Q: The target is a nucleoside hydrolase from Mediterraneibacter: MVMMGGTIAMRGNVSPMGEANVTGDPEACDKVFLSGMDVTAVGLDVTMKVRLKREHMEWLNRRRSARAAKAVSFLNRALEYYWYGNQMQNYCIDDCPLHDPLAAMYAGTTGILRTETRRARVECEGTYTRGMIVTDLREHPIPGGDIHFAVEADADRAIREFLSAFWEEESNKTV

The starting design is a 73-residue minibinder: SSEELRIAVGNSLMEITGYLGEVMKMEDRREKERIFRMGMRAAEELRRQVEALGDPEAERLYREIRQLLLEAR

Backbone model:
Amino acid sequence: MVMMGGTIAMRGNVSPMGEANVTGDPEACDKVFLSGMDVTAVGLDVTMKVRLKREHMEWLNRRRSARAAKAVSFLNRALEYYWYGNQMQNYCIDDCPLHDPLAAMYAGTTGILRTETRRARVECEGTYTRGMIVTDLREHPIPGGDIHFAVEADADRAIREFLSAFWEEESNKTV
Amino acid sequence: SSEELRIAVGNSLMEITGYLGEVMKMEDRREKERIFRMGMRAAEELRRQVEALGDPEAERLYREIRQLLLEAR
Repeated sequence: MVMMGGTIAMRGNVSPMGEANVTGDPEACDKVFLSGMDVTAVGLDVTMKVRLKREHMEWLNRRRSARAAKAVSFLNRALEYYWYGNQMQNYCIDDCPLHDPLAAMYAGTTGILRTETRRARVECEGTYTRGMIVTDLREHPIPGGDIHFAVEADADRAIREFLSAFWEEESNKTV
Repeated sequence: SSEELRIAVGNSLMEITGYLGEVMKMEDRREKERIFRMGMRAAEELRRQVEALGDPEAERLYREIRQLLLEAR
């Protein structure tokens, strides 16, 4: 299971230690962590580092294939919607982080992220910490889930892979 | 709130765009179908968000991304 959510070393985005998706239902996320499922969490630790810039879209708009033209037209309008919300939340002017798209891409292209397994729980009660992912790095950690956390991204490759889906040449089919 | 819902719609559009990109690149039929189904599940959630928001542009974007995903299958 690959999920977009959480943060273990980066600041939160809806609270000091809480990321929006986990903080939306910390009890559900904690249950998933304790379920015994093979879980990979793609969180702010990497998504804040993979940024789609205006120059990337300018490059794509000049190079789009006829086959991808509808998808690129859609993407330009979808990004206006996303950019508005991101600007209101994060004060981003010249770029936007690829949060949910990065997790979706990892489900099909695993080489763009490096993961590390951590014993973890989700804080469900704290006034300032509700929605925090609590990792225990001690030799004898608390009972909890062993979760694969994305800790490093190849940001340039992730952006190239994202854009290449919408740039159609014969070579894109065989990479 | 209406602003929170608008932000959620933007996030969902970008999530499904990620799935669309992977479906368009994949040649393995089983993996393509797996990712396609993840995209369609996210599109069903987007549909509910768009209906609650009531913004005609969001409705049009939903129909477009759903159709693009179906065409890429």

How does it sit?

A: The structures and the shifts in binding are all computed, not measured. Binder helix 1 runs along the target, placing M14 among target L75, L79, Y82 and P101, and T17 against target F162 and F166. Helix 3 covers target F74 and Y81, while its E64 and E71 form salt bridges with target R77 and K70.

Q: Is the binder mutant with E15->L and T17->M an upgrade or a downgrade?

A: Neither; it is a predicted sideways move, so the starting design remains the parent. In helix 1, L15 touches target D100 as the glutamate does. The longer M17 adds target F74 and L75 to its neighbours, with no net benefit.

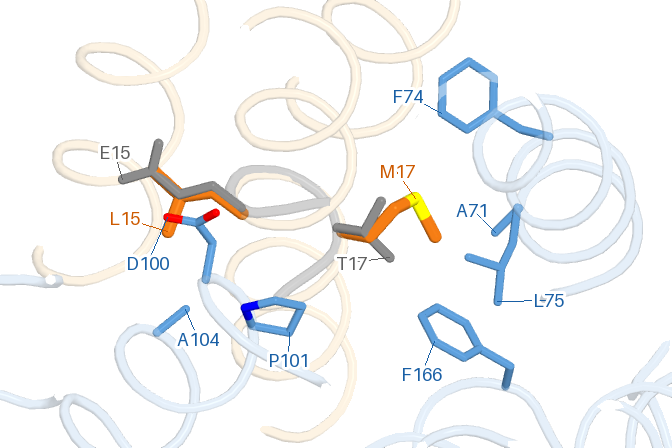
T17->M and E15->L near target F74, L75 and D100, with old side chains gray, new ones orange and target residues blue. These views use one predicted model apiece and draw its polar contacts as dashes; only those that persist from model to model count as bonds in the text.

Q: Do I7->V and A58->Y sacrifice binding strength?

A: No, predicted strength is preserved, and the parent stays. Shortening residue 7 in helix 1 gives up target G85 and Q89. In helix 3, tyrosine meets target Y81 just as alanine does, while other contacts around that ring reshuffle.

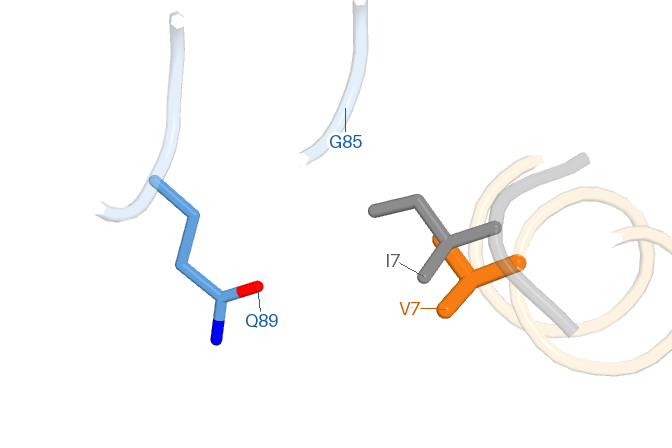
I7->V beside target G85 and Q89.

Q: Is binding gained or reduced with E27->K and L61->I?

A: Reduced in the prediction, so both are dropped. Loop residue 27 has no lasting target contact in either form. In helix 3, I61 retains leucine's neighbours, target F74, R77 and Y81. The contacts don't explain the loss.

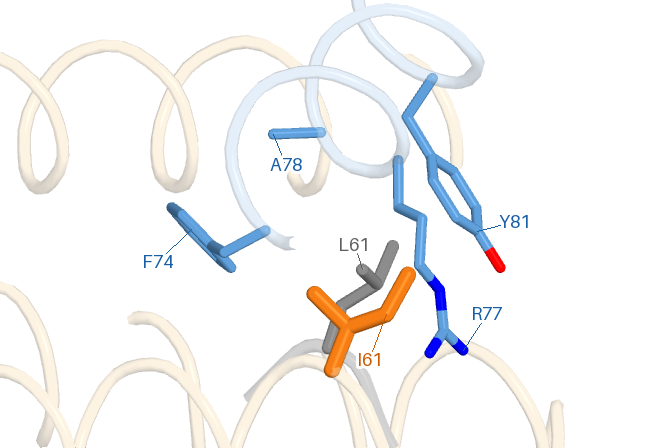
L61->I beside target F74, R77 and Y81.

Q: Give me a call on E22->K with E64->D: keep, cut, or indifferent?

A: Indifferent; modelled binding is flat, and neither carries forward. K22 in helix 1 trades contacts with target M105, G108 and T109 for a hydrogen bond to the target A104 backbone. The shorter D64 still makes the salt bridge with target R77.

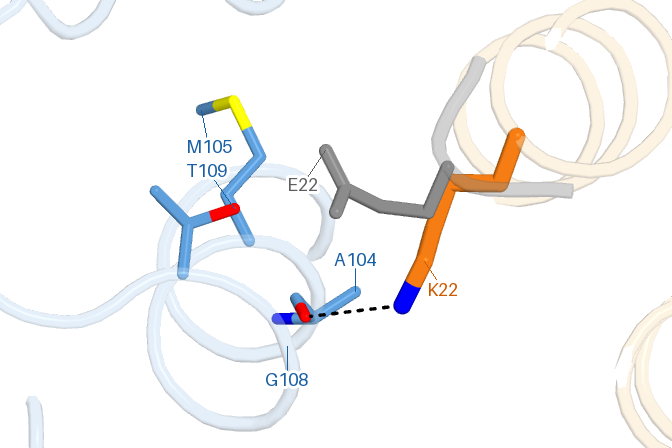
E22->K near target A104, M105, G108 and T109.

Q: Are N11->D and G18->A an upgrade or a downgrade?

A: A predicted upgrade, and this mutant becomes the parent. Both old helix 1 residues only graze the target. D11 hydrogen-bonds to target Y82 and the backbone of H99 and D100, which may outweigh repulsion from D100. A18 rests its methyl on target P101 and F162, and alanine generally steadies a helix better than glycine. Either change could be responsible.

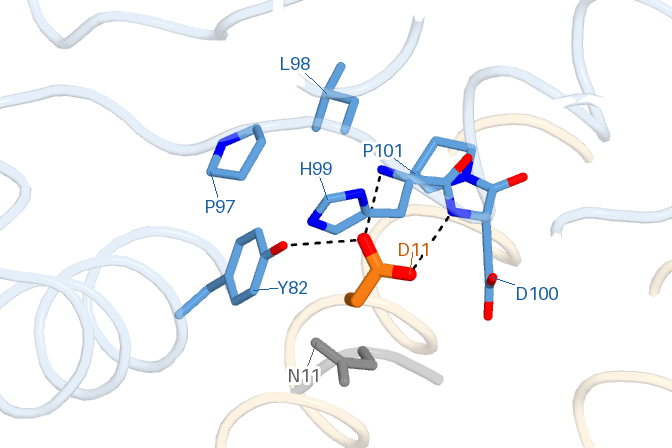
N11->D beside target Y82, H99 and D100.

Q: Do M24->W and D55->R sacrifice strength?

A: No, computed strength holds, and the parent is retained. W24 in helix 1 keeps target A68 and F166 but exchanges R67 for A71. In the binder loop, arginine loses aspartate's hydrogen bond to target Y81. New contacts from binder E22 may compensate.

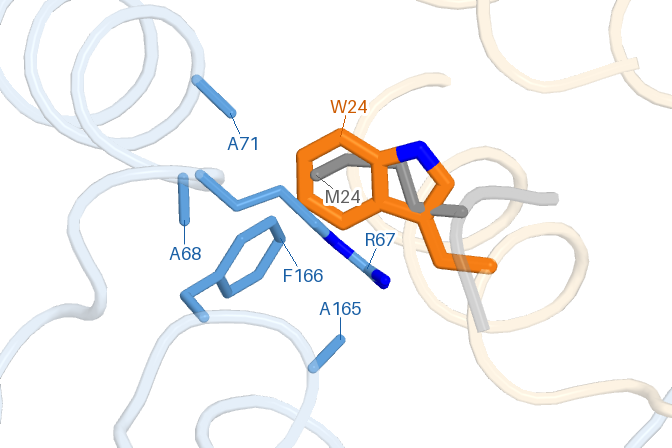
M24->W among target R67, A68, A71 and F166.

Q: Is binding gained or reduced with E4->Q and L68->F?

A: Neither; it is predicted unchanged, so both are left behind. Residue 4 in helix 1 loses only a faint contact with target Q89. In helix 3, phenylalanine lies against target K70 and F74 like leucine, so the ring finds no new partner.

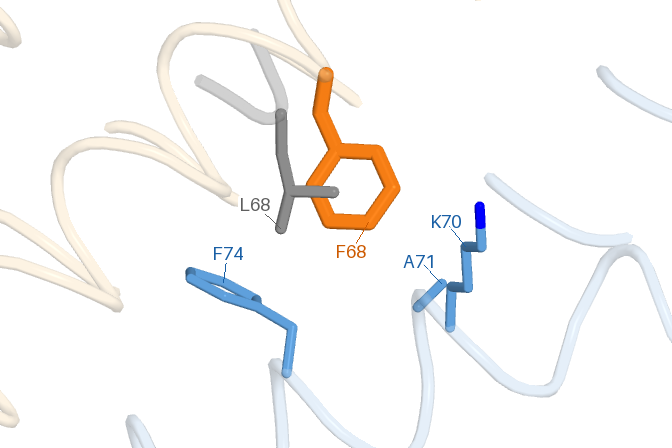
L68->F beside target K70, A71 and F74.

Q: Keep, cut, or indifferent on G10->Y with L20->Y?

A: Indifferent; expected binding is level, and the parent stands. Two marginal helix 1 positions now make fuller contact, Y10 with target A78 and Y81, and Y20 with target A71 and F166. Binder L13 and M14 lose target A78, however, so the rings may simply replace existing packing.

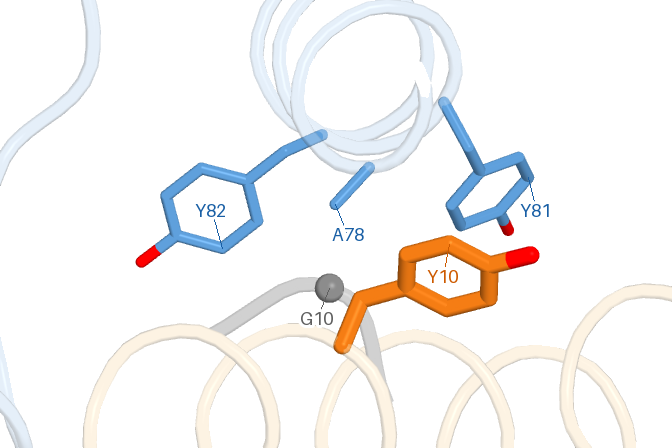
G10->Y near target A78, Y81 and Y82.

Q: Is D11->Y with L13->R an upgrade or a downgrade?

A: A downgrade in the model, so it is discarded. Y11 leaves the backbone of target H99 and D100 for G85, N86 and Q89. R13, also in helix 1, keeps target A78 and adds F74 and Y81. Losing the backbone bonds, or partly burying arginine's charge, could be the cost.

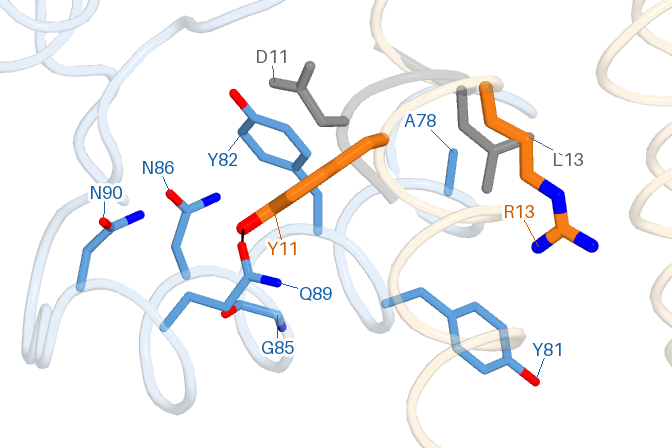
D11->Y and L13->R near target A78, Y81, Y82 and Q89.

Q: Do G21->M and A58->L sacrifice binding strength?

A: Yes, predicted strength falls sharply, and both are rejected. G21 in helix 1 skims target A165 and F166, whereas methionine presses against them and F162. L58 keeps alanine's contact with target Y81. Since tyrosine at 58 is tolerated in an earlier mutant, crowding at 21 seems likelier, though it isn't isolated.

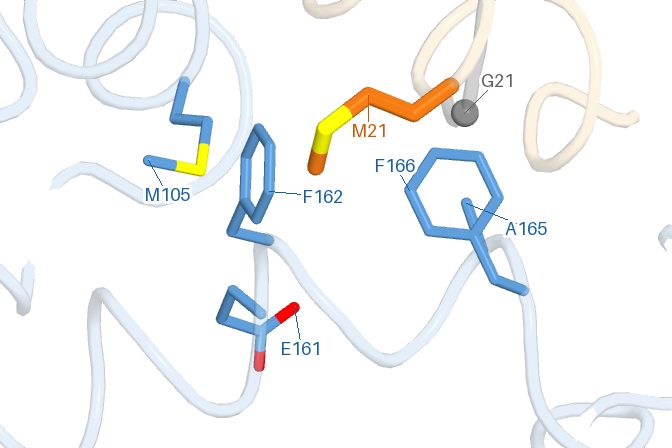
G21->M beside target F162, A165 and F166.

Q: Is binding gained or reduced with E15->L and I65->L?

A: Gained, by prediction, making this the new parent. L15 keeps target D100 and P101 while removing a negative charge near D100. L65 in helix 3 touches target F74 as isoleucine does. E15->L brings no gain earlier alongside T17->M, so charge relief may matter more with binder D11 present, or L65 may contribute.

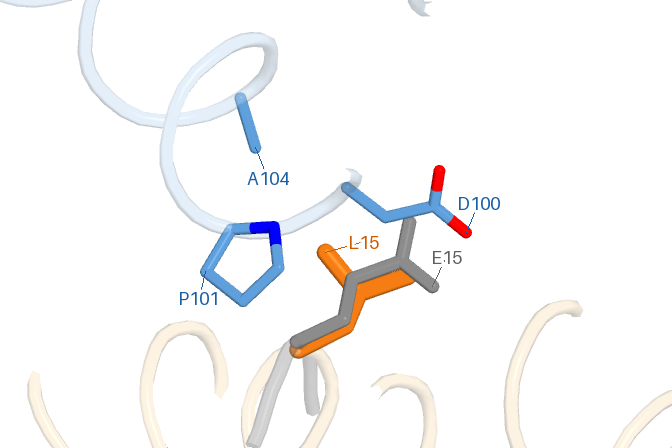
E15->L beside target D100, P101 and A104.

Q: What is the call on D55->G with A58->T?

A: Indifferent; computed binding is flat, and the parent stays. Glycine gives up the binder loop's hydrogen bond and packing with target Y81, while T58 adds a hydrogen bond to that tyrosine. One bond plausibly substitutes for the other.

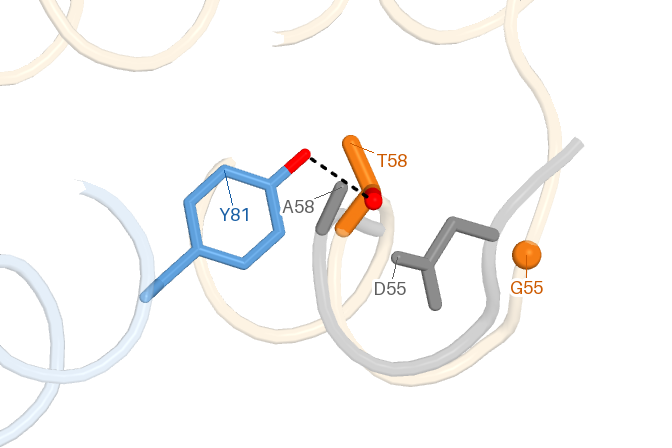
A58->T and D55->G around target Y81.

Q: Are L13->N and K25->L an upgrade or a downgrade?

A: Neither, the model suggests, so they aren't adopted. Binder residue 13 makes little contact either way. Late in helix 1, L25 swaps lysine's hydrogen bond to target S164 and contact with A165 for target R67, A68 and F166 through E168. The wider contact may be offset by binder E71 losing its salt bridge to target K70.

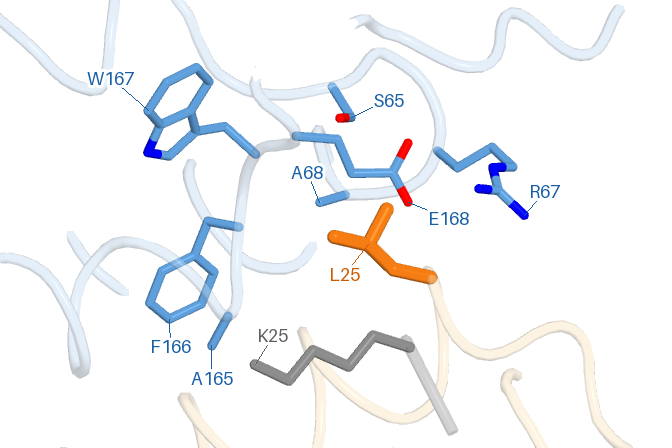
K25->L near target R67, A68, F166 and W167.

Q: Do R6->M and L61->W sacrifice strength?

A: Yes, predicted strength drops, and neither is kept. M6 in helix 1 extends from target Y81 to Y84 and G85. W61 loses target A78, and binder D55 lets go of target Y81. With isoleucine also in a losing mutant, position 61 may prefer leucine's shape, though both cases involve a second change.

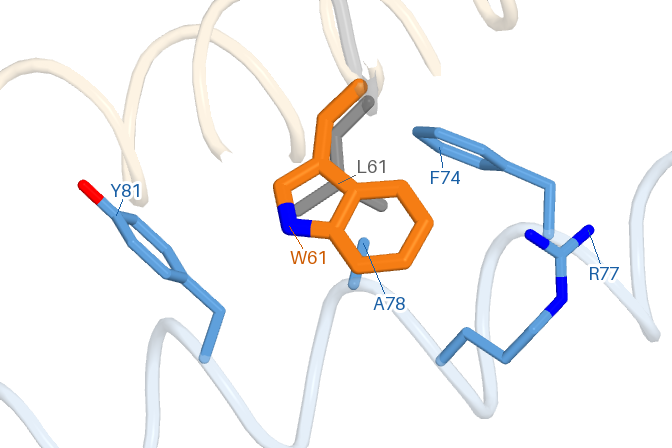
L61->W against target F74, R77, A78 and Y81.

Q: Is binding gained or reduced with D11->R and M14->W?

A: Greatly reduced in the prediction, so the parent remains. R11 forms a salt bridge with target D100 but forfeits the backbone bonds to H99 and D100. W14 gains target L52 and P101 while losing A78 and L98. The rigid ring may fit this hydrophobic patch less well than flexible methionine, but either change could do the harm.

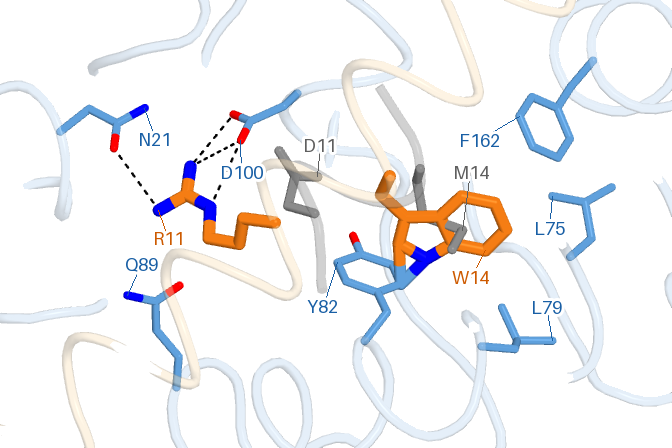
M14->W and D11->R among target L75, L79, Y82 and D100.

Q: Keep, cut, or indifferent on L15->K with K25->L?

A: Indifferent; predicted binding is similar, and neither carries forward. K15 retains target D100 and P101 and adds A104, without a salt bridge. L25 again shifts toward target R67 and W167. Binder position 15 apparently needn't be strictly hydrophobic.

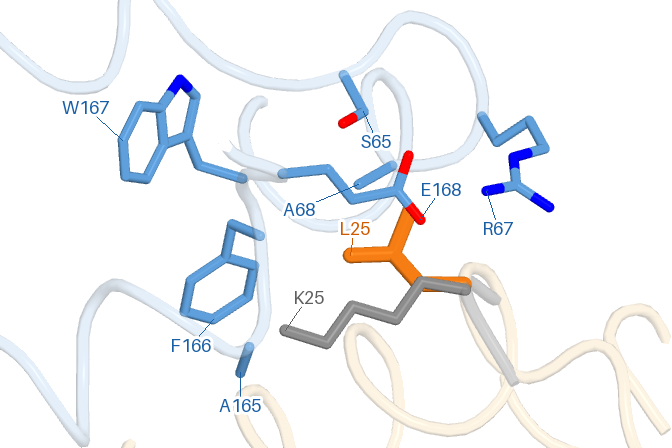
K25->L near target R67, A68 and W167, with the old binder overlaid on the new pose.

Q: Is I7->V with L53->D an upgrade or a downgrade?

A: A sideways move in the model, leaving the parent in place. V7 holds isoleucine's contacts with target Y82, G85 and N86 and adds Q89. L53 in helix 2 only brushes target Y81, so little contact is lost when aspartate makes none.

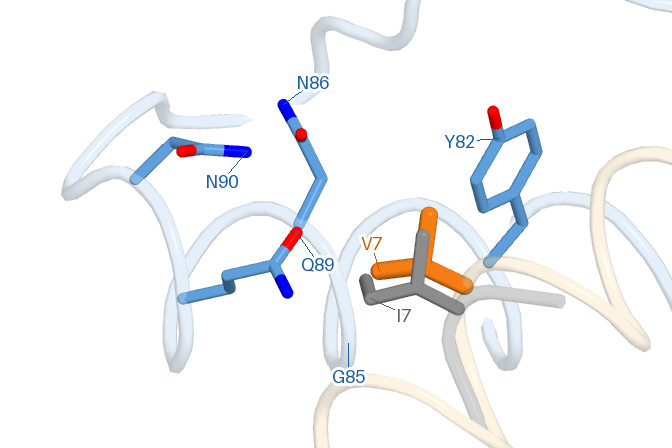
I7->V beside target Y82, G85, N86 and Q89.

Q: Do I7->Y and D11->N sacrifice binding strength?

A: Yes, computed strength declines, and both are dropped. Y7 leaves target G85 and reaches Q89 and H99, hydrogen-bonding to the histidine. N11 bonds to target D100 but lacks aspartate's backbone bonds. That loss recurs in every replacement of D11, suggesting those bonds matter, though Y7 may share the blame.

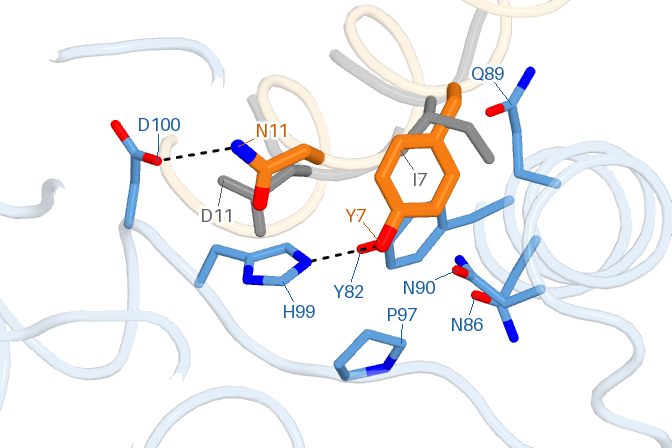
I7->Y and D11->N near target Y82, Q89, H99 and D100.

Q: Which design comes out best overall?

A: The one carrying N11->D, E15->L, G18->A and I65->L, with a confidently modelled interface and far better predicted binding than the start: SSEELRIAVGDSLMLITAYLGEVMKMEDRREKERIFRMGMRAAEELRRQVEALGDPEAERLYRELRQLLLEAR

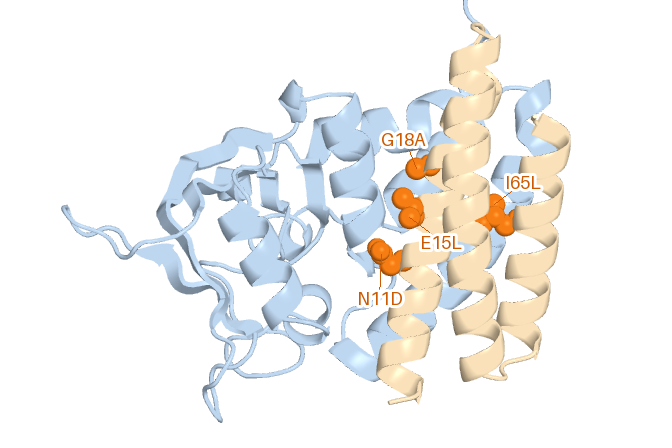
The final complex, with the target pale blue, the binder pale orange and side chains that differ from the start as orange spheres.

Q: What does this target want from a binder?

A: In helix 1, the predictions favor aspartate at 11, bonded to the backbone of target H99 and D100, and methionine at 14 in the patch around target L75, L79 and Y82. They favor alanine at 18 against target F162 and, alongside binder D11, leucine or lysine at 15 near target D100. Isoleucine or valine serves at 7.

In helix 3, they favor leucines at 61, 65 and 68 along target F74, with phenylalanine tolerated at 68. Acidic residues at binder 64 and 71 pair with target R77 and K70.

They argue against replacing binder D11 or L61 and against added bulk at 14 or 21, although each warning rests on paired changes. Extra contacts at binder 10, 17, 20 or 25 bring no predicted gain, so fit appears to matter more than simply touching more of the target.